# Reading a nanobody interface on a DUF4880 protein

Our target is a DUF4880 domain-containing protein from Burkholderiales, possibly just one domain of it. The site is mostly helical, with exposed aromatic and leucine side chains bordered by charged residues and loops. Our binder is a 126-residue nanobody.

Target sequence: MTQEQDDPIWSTAWQWVQREYDHESFDARARAEMTAWLLADPLHRKAYDRAARLWLLAGLVPPAATE

Starting nanobody: QVQLQESGGGLVQAGGSLRLSCAASERISNLFFMGWFRQGPGKEREFAAAILISLGIAYYADSVKGRFTISRDNDKNTVYLQMNSLKPDDTAVYYCAAIPKNTGGSNRPQDRFAYWGQGTQVTVSS

Predicted structure:
Amino acid sequence: MTQEQDDPIWSTAWQWVQREYDHESFDARARAEMTAWLLADPLHRKAYDRAARLWLLAGLVPPAATE
Amino acid sequence: QVQLQESGGGLVQAGGSLRLSCAASERISNLFFMGWFRQGPGKEREFAAAILISLGIAYYADSVKGRFTISRDNDKNTVYLQMNSLKPDDTAVYYCAAIPKNTGGSNRPQDRFAYWGQGTQVTVSS
């Protein structure tokens, strides 16, 4: 999961997952924007799926120290 | 505030199947994830499966991949766990759990699964 961390598609997907969880900053306009982005390209949906999986699994295991 | 109620547990022979249900007291669209954990005799509770409610995307522990399928029915406010090819090692109390959407505040809890059901026993005989 370390490849493509500088990839704009990955970074955007990760930010969408975090924003969707943080409901205070995620209104109806943001949801419509995210939905349009997910539908625009299958690679966007794939990146979102990977980001959501990472988010979920990181919440189940204490984070390791960052290098 | 969200109440979760499991059903569908029981005794089944190895190789058999069961379907667990988890009914939520509120619309599951208010939740970020719903999922299942299990705790076998003398073991720590472990993650089994979860579903991202908005898109219906499923995630599994390695120990159940290919045998378990999680799904949701938004109209019934219910999540299902279809368990196939059951093994005696799958014997456990299965708990439904949910991650609410974060509705404000600067604090982020370390334990994201905030709501838990009472559990349903699944026993797989050899």
């Amino acid at each position: 999961m370390t490849q493509e961390q500088d990839d704009p598609i990955w970074s955007t997907a990760w930010q969408w997952v975090q924003r969707e969880y943080d409901h205070e900053s995620f209104d109806a306009r943001a949801r419509a924007e995210m939905t349009a982005w997910l539908l625009a390209d299958p690679l966007h949906r794939k990146a979102y799926d990977r980001a959501a999986r990472l988010w979920l699994l990181a919440g189940l295991v204490p984070p390791a120290a960052t290098e | 505030q969200v109440q979760l109620q499991e059903s569908g547990g029981g005794l089944v022979q190895a190789g058999g199947s069961l379907r667990l249900s988890c009914a939520a007291s509120e619309r599951i669209s208010n939740l970020f994830f719903m999922g299942w954990f299990r705790q076998g005799p003398g073991k720590e509770r472990e993650f089994a499966a979860a579903i991202l409610i908005s898109l219906g995307i499923a995630y599994y522990a390695d120990s159940v991949k290919g045998r378990f399928t999680i799904s949701r029915d938004n109209d019934k406010n219910t999540v299902y766990l279809q368990m196939n090819s059951l093994k005696p090692d799958d014997t456990a109390v299965y708990y439904c759990a949910a991650i609410p959407k974060n509705t404000g505040g600067s604090n982020r809890p370390q334990d994201r699964f905030a709501y838990w059901g009472q559990g349903t026993q699944v026993t797989v005989s050899s």

Numbering runs sequentially along each chain rather than following an antibody scheme. Everything we say about structure and binding is a prediction from computed models, with nothing measured.

At the start, the binder's Phe32 and Phe33 in CDR1 lie against the target's Trp55, while framework residues Phe37 and Phe47 cover the target's Leu60. CDR2 runs along the helix bearing Tyr48 and Arg53, and CDR3 reaches Tyr21 and His23. We compare each mutant with the current lead, beginning with this design. Mutations always refer to the binder.

## I99A

Once I99A is made, the predicted interaction is strengthened, and this mutant becomes the current lead. Ile99 in CDR3 rests on the target's Trp55, which alanine hardly reaches. The binder's Arg112 also leaves the target's Gly59, and Phe113 leaves Leu60. With only losses to see, the contacts do not explain the gain.

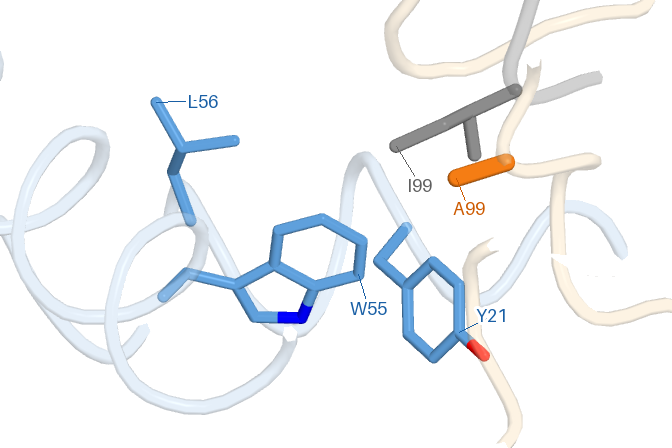
I99A near the target's Tyr21, Trp55 and Leu56, with the old side chain gray, the new one orange and target residues blue. These views use one predicted model apiece and draw its polar contacts as dashes; a bond that most other predictions lack is treated as absent in the text.

## Y59V

A first look at Y59V suggests that it helps predicted binding, so we keep it. Tyr59 in CDR2 hydrogen-bonds to the backbone of the target's Asp49 and lies against Ala52, Arg53 and Leu56. Valine gives up Asp49 and Ala52 but reaches Leu57.

Next door, the binder's Ile57 now meets the target's Asp49 and Arg53, and the backbone of Ala58 hydrogen-bonds to Arg53. The smaller side chain may let this strand settle closer to the helix.

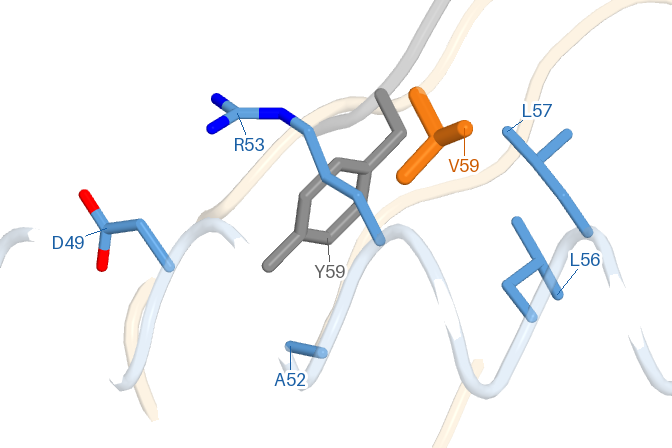
Y59V beside the target's Asp49, Ala52, Arg53, Leu56 and Leu57.

## K101F + N102L + G104S

Adding K101F + N102L + G104S should make binding much weaker, and we set it aside. In the current lead, Lys101 sits near the target's like-charged Arg31, Asn102 pairs backbone to backbone with Tyr21, and Gly104 has no lasting contact. The model cannot place this CDR3 mutant reliably, so we cannot tell which change is responsible.

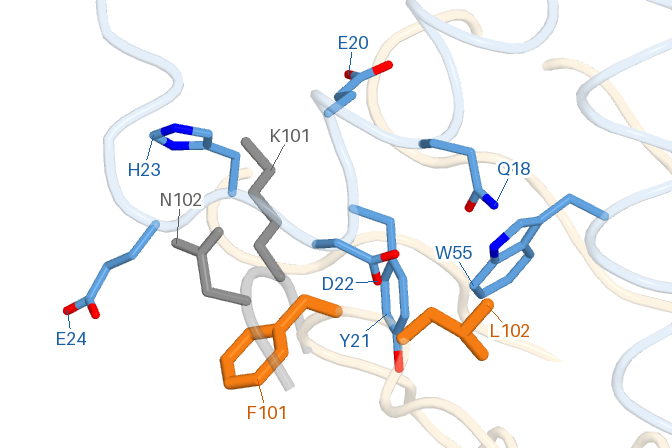
K101F and N102L laid onto the earlier design's pose, near the target's Glu20, Tyr21 and His23.

## F32R + A58E + P109W

The predicted outcome of F32R + A58E + P109W is a large loss, with no dependable binding geometry. Arginine puts a charge where Phe32 nestles against the target's Glu20, Tyr21 and Trp55. Glutamate replaces Ala58, whose backbone holds the target's Arg53, and bulky tryptophan replaces CDR3's Pro109 against Gly59. Any of these could be at fault, and we keep none.

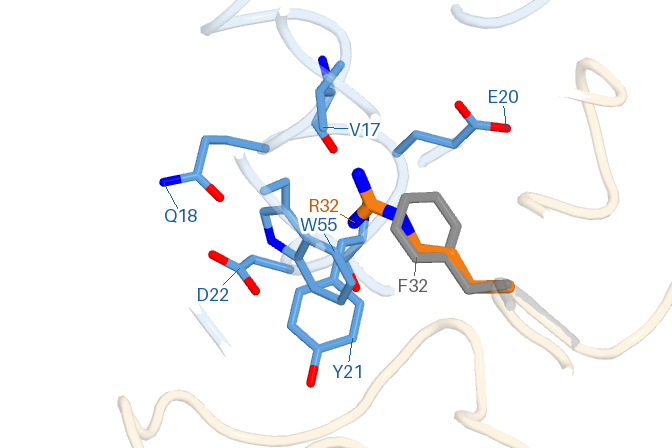
F32R laid onto the earlier design's pose, near the target's Glu20, Tyr21 and Trp55.

## N102L

Per the model, N102L alone probably impairs recognition severely, and the current lead stands. Asn102 bonds to the target's Tyr21 through its backbone, which leucine could also do, yet no convincing complex emerges. The contacts leave this unexplained, though the side chain may influence the shape of this version of CDR3.

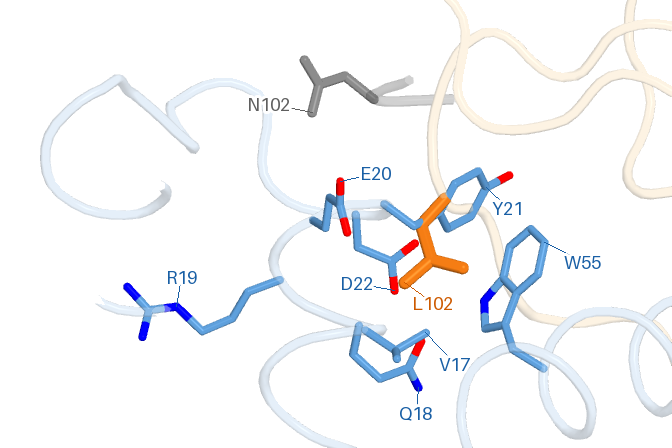
N102L laid onto the earlier design's pose, beside the target's Glu20, Tyr21 and Asp22.

## F33I + A50W + N102Y + P109Q

With F33I + A50W + N102Y + P109Q in place, the predicted interaction is badly undermined, and we discard the mutant. Isoleucine removes Phe33's ring from the target's Trp55 and Leu56, while tryptophan may crowd the spot where Ala50 meets Leu56. The CDR3 positions facing the target's Tyr21 and Gly59 change too. Without a trustworthy pose, we cannot separate the effects.

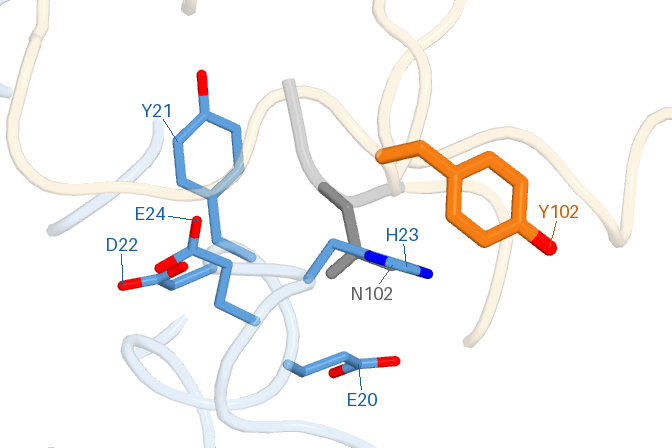
N102Y beside the target's Tyr21, Asp22 and His23.

## A99I + K101F + G104S

At first pass, A99I + K101F + G104S seems to help binding in the model, and it becomes the current lead. Where Ala99 has no lasting contact, the restored isoleucine meets the target's Tyr21 and Trp55. Phe101 lies against the target's Glu20 and His23, and the positive charge near Arg31 is gone. Ser104, like the glycine, makes no regular contact.

Better packing and less repulsion are plausible reasons, but no mutation earns the credit alone. Recall that removing Ile99 was favored earlier, so its value may depend on its neighbors.

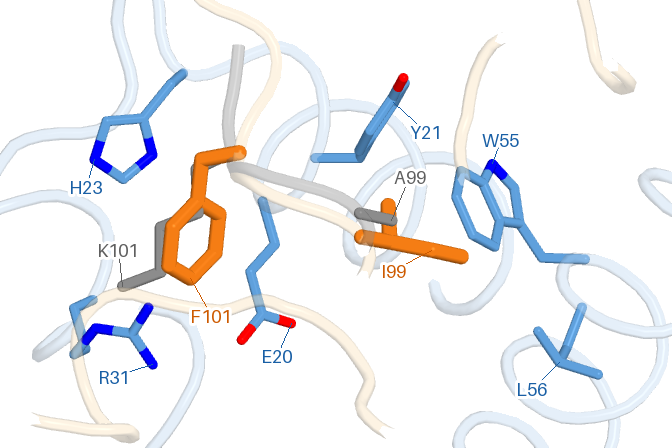
A99I and K101F among the target's Glu20, Tyr21, His23, Arg31 and Trp55.

## V59Y

Putting V59Y into the binder should make binding weaker, so valine stays. Tyrosine recovers its hydrogen bond to the target's Asp49 backbone and its contact with Ala52, but loses Leu57. The binder's Ile57 and Ala58 both let go of the target's Arg53. We have now seen this trade in both directions, which suggests that a close-fitting strand is worth more than tyrosine's hydrogen bond.

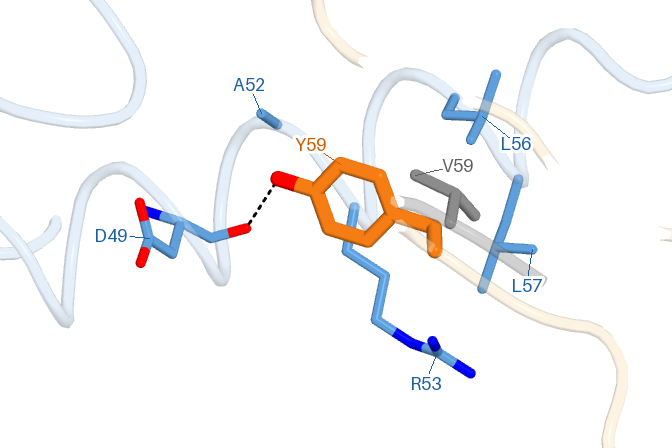
V59Y beside the target's Asp49, Ala52, Arg53, Leu56 and Leu57.

## F32V

For engagement of the target, F32V is a large predicted loss, and we drop it. Phe32 spans the target's Glu20, Tyr21 and Trp55, whereas valine reaches only Tyr21. The binder's Ile57 also loses the target's Arg53, and Asn102 loses a hydrogen bond to Asp22. Valine is probably too short to fill this space.

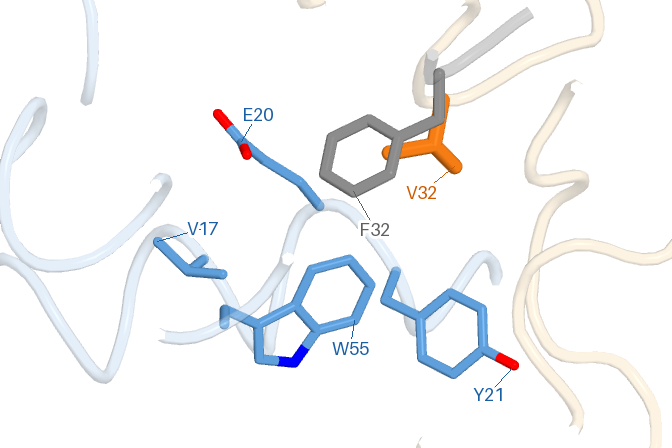
F32V near the target's Val17, Glu20, Tyr21 and Trp55.

## I57L

According to the model, I57L probably leaves recognition about the same, so we stay with isoleucine. Leucine in this CDR2 position keeps the target's Asp49 and Arg53 but loses Tyr48, and the binder's Ala50 slips off Leu56. The position appears to tolerate a similarly sized hydrophobic side chain with different branching.

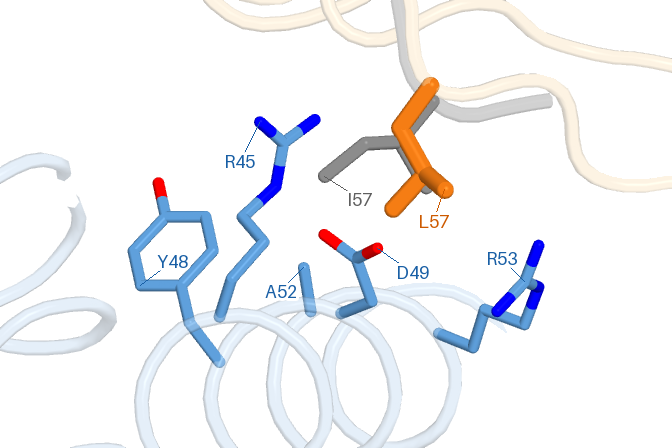
I57L beside the target's Tyr48, Asp49 and Arg53.

## F32L

Once F32L is made, the predicted interaction is weakened, though less than with valine, and Phe32 stays. Leucine still reaches the target's Glu20, Tyr21 and Trp55, although the binder's Asn102 again loses its bond to Asp22. Phenylalanine beats leucine, which beats valine, so a broad, flat ring probably suits these aromatic neighbors best.

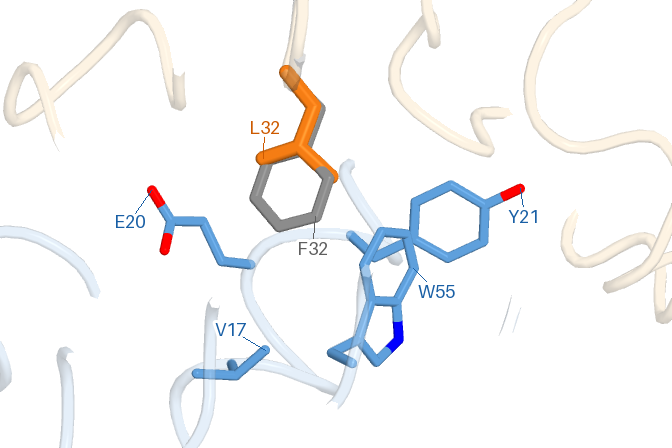
F32L near the target's Val17, Glu20, Tyr21 and Trp55.

## F32L + N102I + N107P

A quick look at F32L + N102I + N107P suggests serious harm to predicted binding, and the current lead holds. We already know that F32L is unfavorable. Isoleucine also removes the side chain with which Asn102 can bond to the target's Asp22, and proline may constrain CDR3 where Asn107 grazes Tyr21 and Asp22. The mutant's placement is too uncertain to test these ideas.

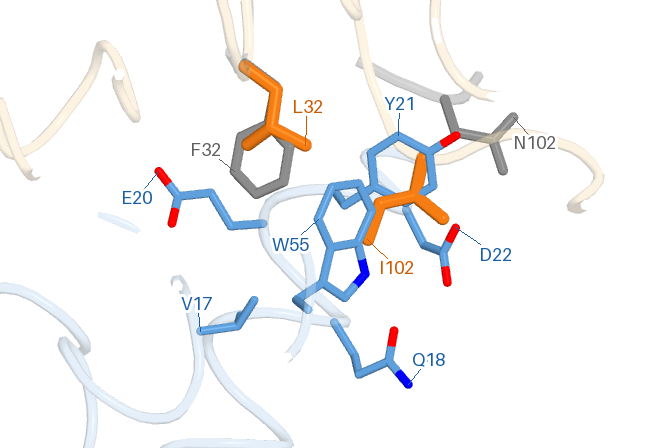
F32L and N102I laid onto the earlier design's pose, near the target's Tyr21, Asp22 and Trp55.

## L31F + I53L + N102L + S104N

Adding L31F + I53L + N102L + S104N should make binding tighter, and we carry them all forward. Position 31 in CDR1 and position 53 in CDR2 have no persistent contact before or after, and Asn104 only brushes the target's Glu24. Leu102 preserves the backbone hydrogen bonds to the target's Tyr21 and His23 and still lies against Tyr21. It now packs against Asp22, in place of asparagine's hydrogen bond.

Remember that N102L alone was strongly disfavored. Here it has Ile99 and Phe101 nearby, along with its new companions, so context probably matters. We cannot say which mutation supplies the gain.

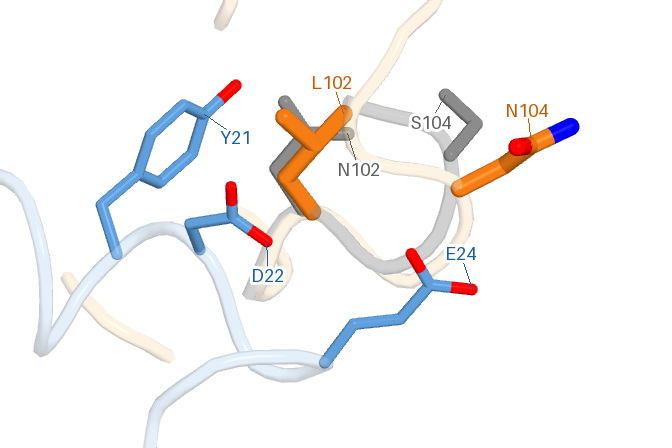
N102L and S104N near the target's Tyr21, Asp22 and Glu24.

## A50S + I57P + F101V

The computed outcome of A50S + I57P + F101V is a steep loss, and we leave it behind. Serine brings a polar group to the target's Leu56, and proline may distort the CDR2 strand along Tyr48, Asp49 and Arg53. Valine removes Phe101's ring from the target's Glu20, Tyr21 and His23. The model settles on no clear arrangement, so these remain possibilities.

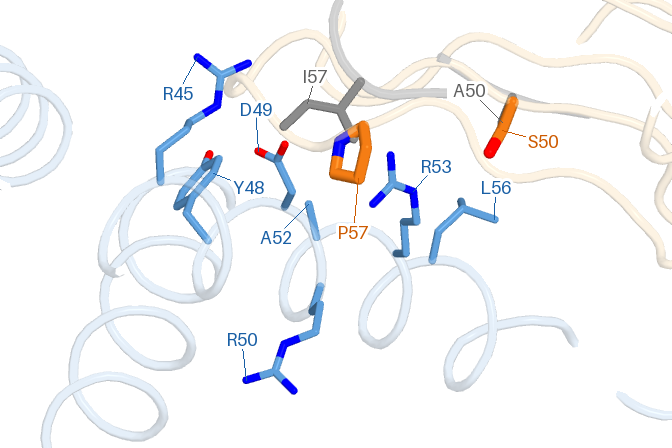
A50S and I57P laid onto the earlier design's pose, near the target's Tyr48, Asp49, Arg53 and Leu56.

## F33I + I57V + L102W

In the model, F33I + I57V + L102W probably impairs recognition greatly, and it is not kept. The binder offers smaller side chains to the target's Trp55 and Leu56 at position 33, and to Tyr48, Asp49 and Arg53 at position 57. It presents a much larger one beside Tyr21 and Asp22. No reliable complex results, and although F33I has featured in such an outcome before, it is never tested alone.

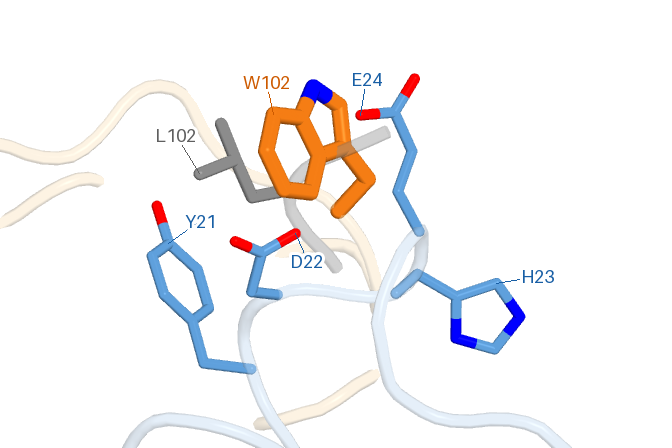
L102W laid onto the earlier design's pose, beside the target's Tyr21, Asp22 and His23.

## I99V

Once I99V is made, the predicted interaction is sharply undermined, so Ile99 stays. Valine keeps the target's Trp55 but loses Tyr21. Farther away, the binder's Phe47 leaves the target's Leu60, Ala50 leaves Leu56, and Ile57 trades Arg53 for the target's Arg45. The binder's Phe33 gains the target's Ala52, and its own Arg45 gains Pro63.

A small trim thus seems to shift the whole interface. Since alanine was favored in the starting design, the need for isoleucine probably belongs to this remodeled binder.

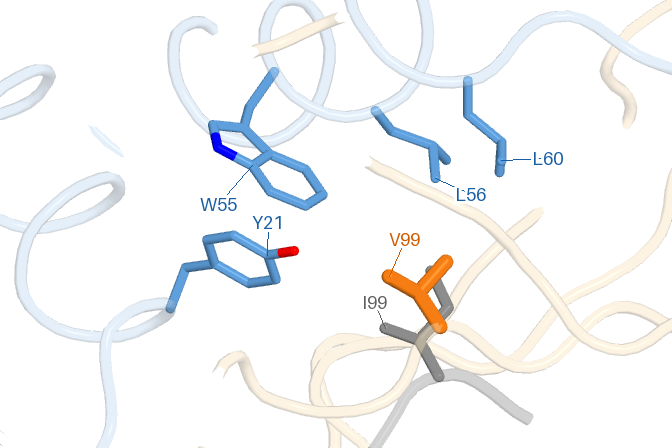
I99V near the target's Tyr21, Trp55, Leu56 and Leu60.

## What this target wants from a binder

Our best design is the lead reached with L31F + I53L + N102L + S104N. Relative to the start it carries L31F + I53L + Y59V + K101F + N102L + G104N. Its predicted binding is far better, and its interface is modeled with confidence.

Final nanobody: QVQLQESGGGLVQAGGSLRLSCAASERISNFFFMGWFRQGPGKEREFAAAILLSLGIAVYADSVKGRFTISRDNDKNTVYLQMNSLKPDDTAVYYCAAIPFLTNGSNRPQDRFAYWGQGTQVTVSS

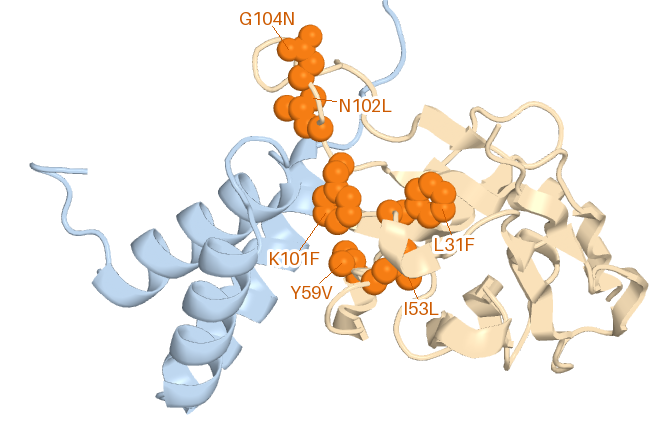
The whole final complex, with the target pale blue, the binder pale orange and side chains that differ from the start as orange spheres.

The predictions favor hydrophobic cover for the target's Tyr21 and Trp55, with an aromatic ring at binder position 32 and, in this setting, isoleucine at 99. Beside them, the favored CDR3 has phenylalanine at 101 and a backbone at 102 that pairs with the target's Tyr21 and His23. Leucine suits 102 only in some surroundings.

Along the target's Tyr48 to Leu57, the models prefer compact valine at binder position 59, with the Ala58 backbone bonded to Arg53, and accept isoleucine or leucine at 57. The binder's Phe33, Phe37, Phe47, Ala50 and Phe113 cover the target's Leu56 and Leu60, while Ser54 bonds to Glu20 and Arg112 to the Trp55 backbone. None of these residues is tested singly.

The predictions argue against shrinking Phe32, trimming Ile99 to valine or returning tyrosine to 59. More tentatively, they discourage a positive charge at 101 and aromatic bulk at 102. Above all, they favor judging each CDR3 mutation together with its neighbors.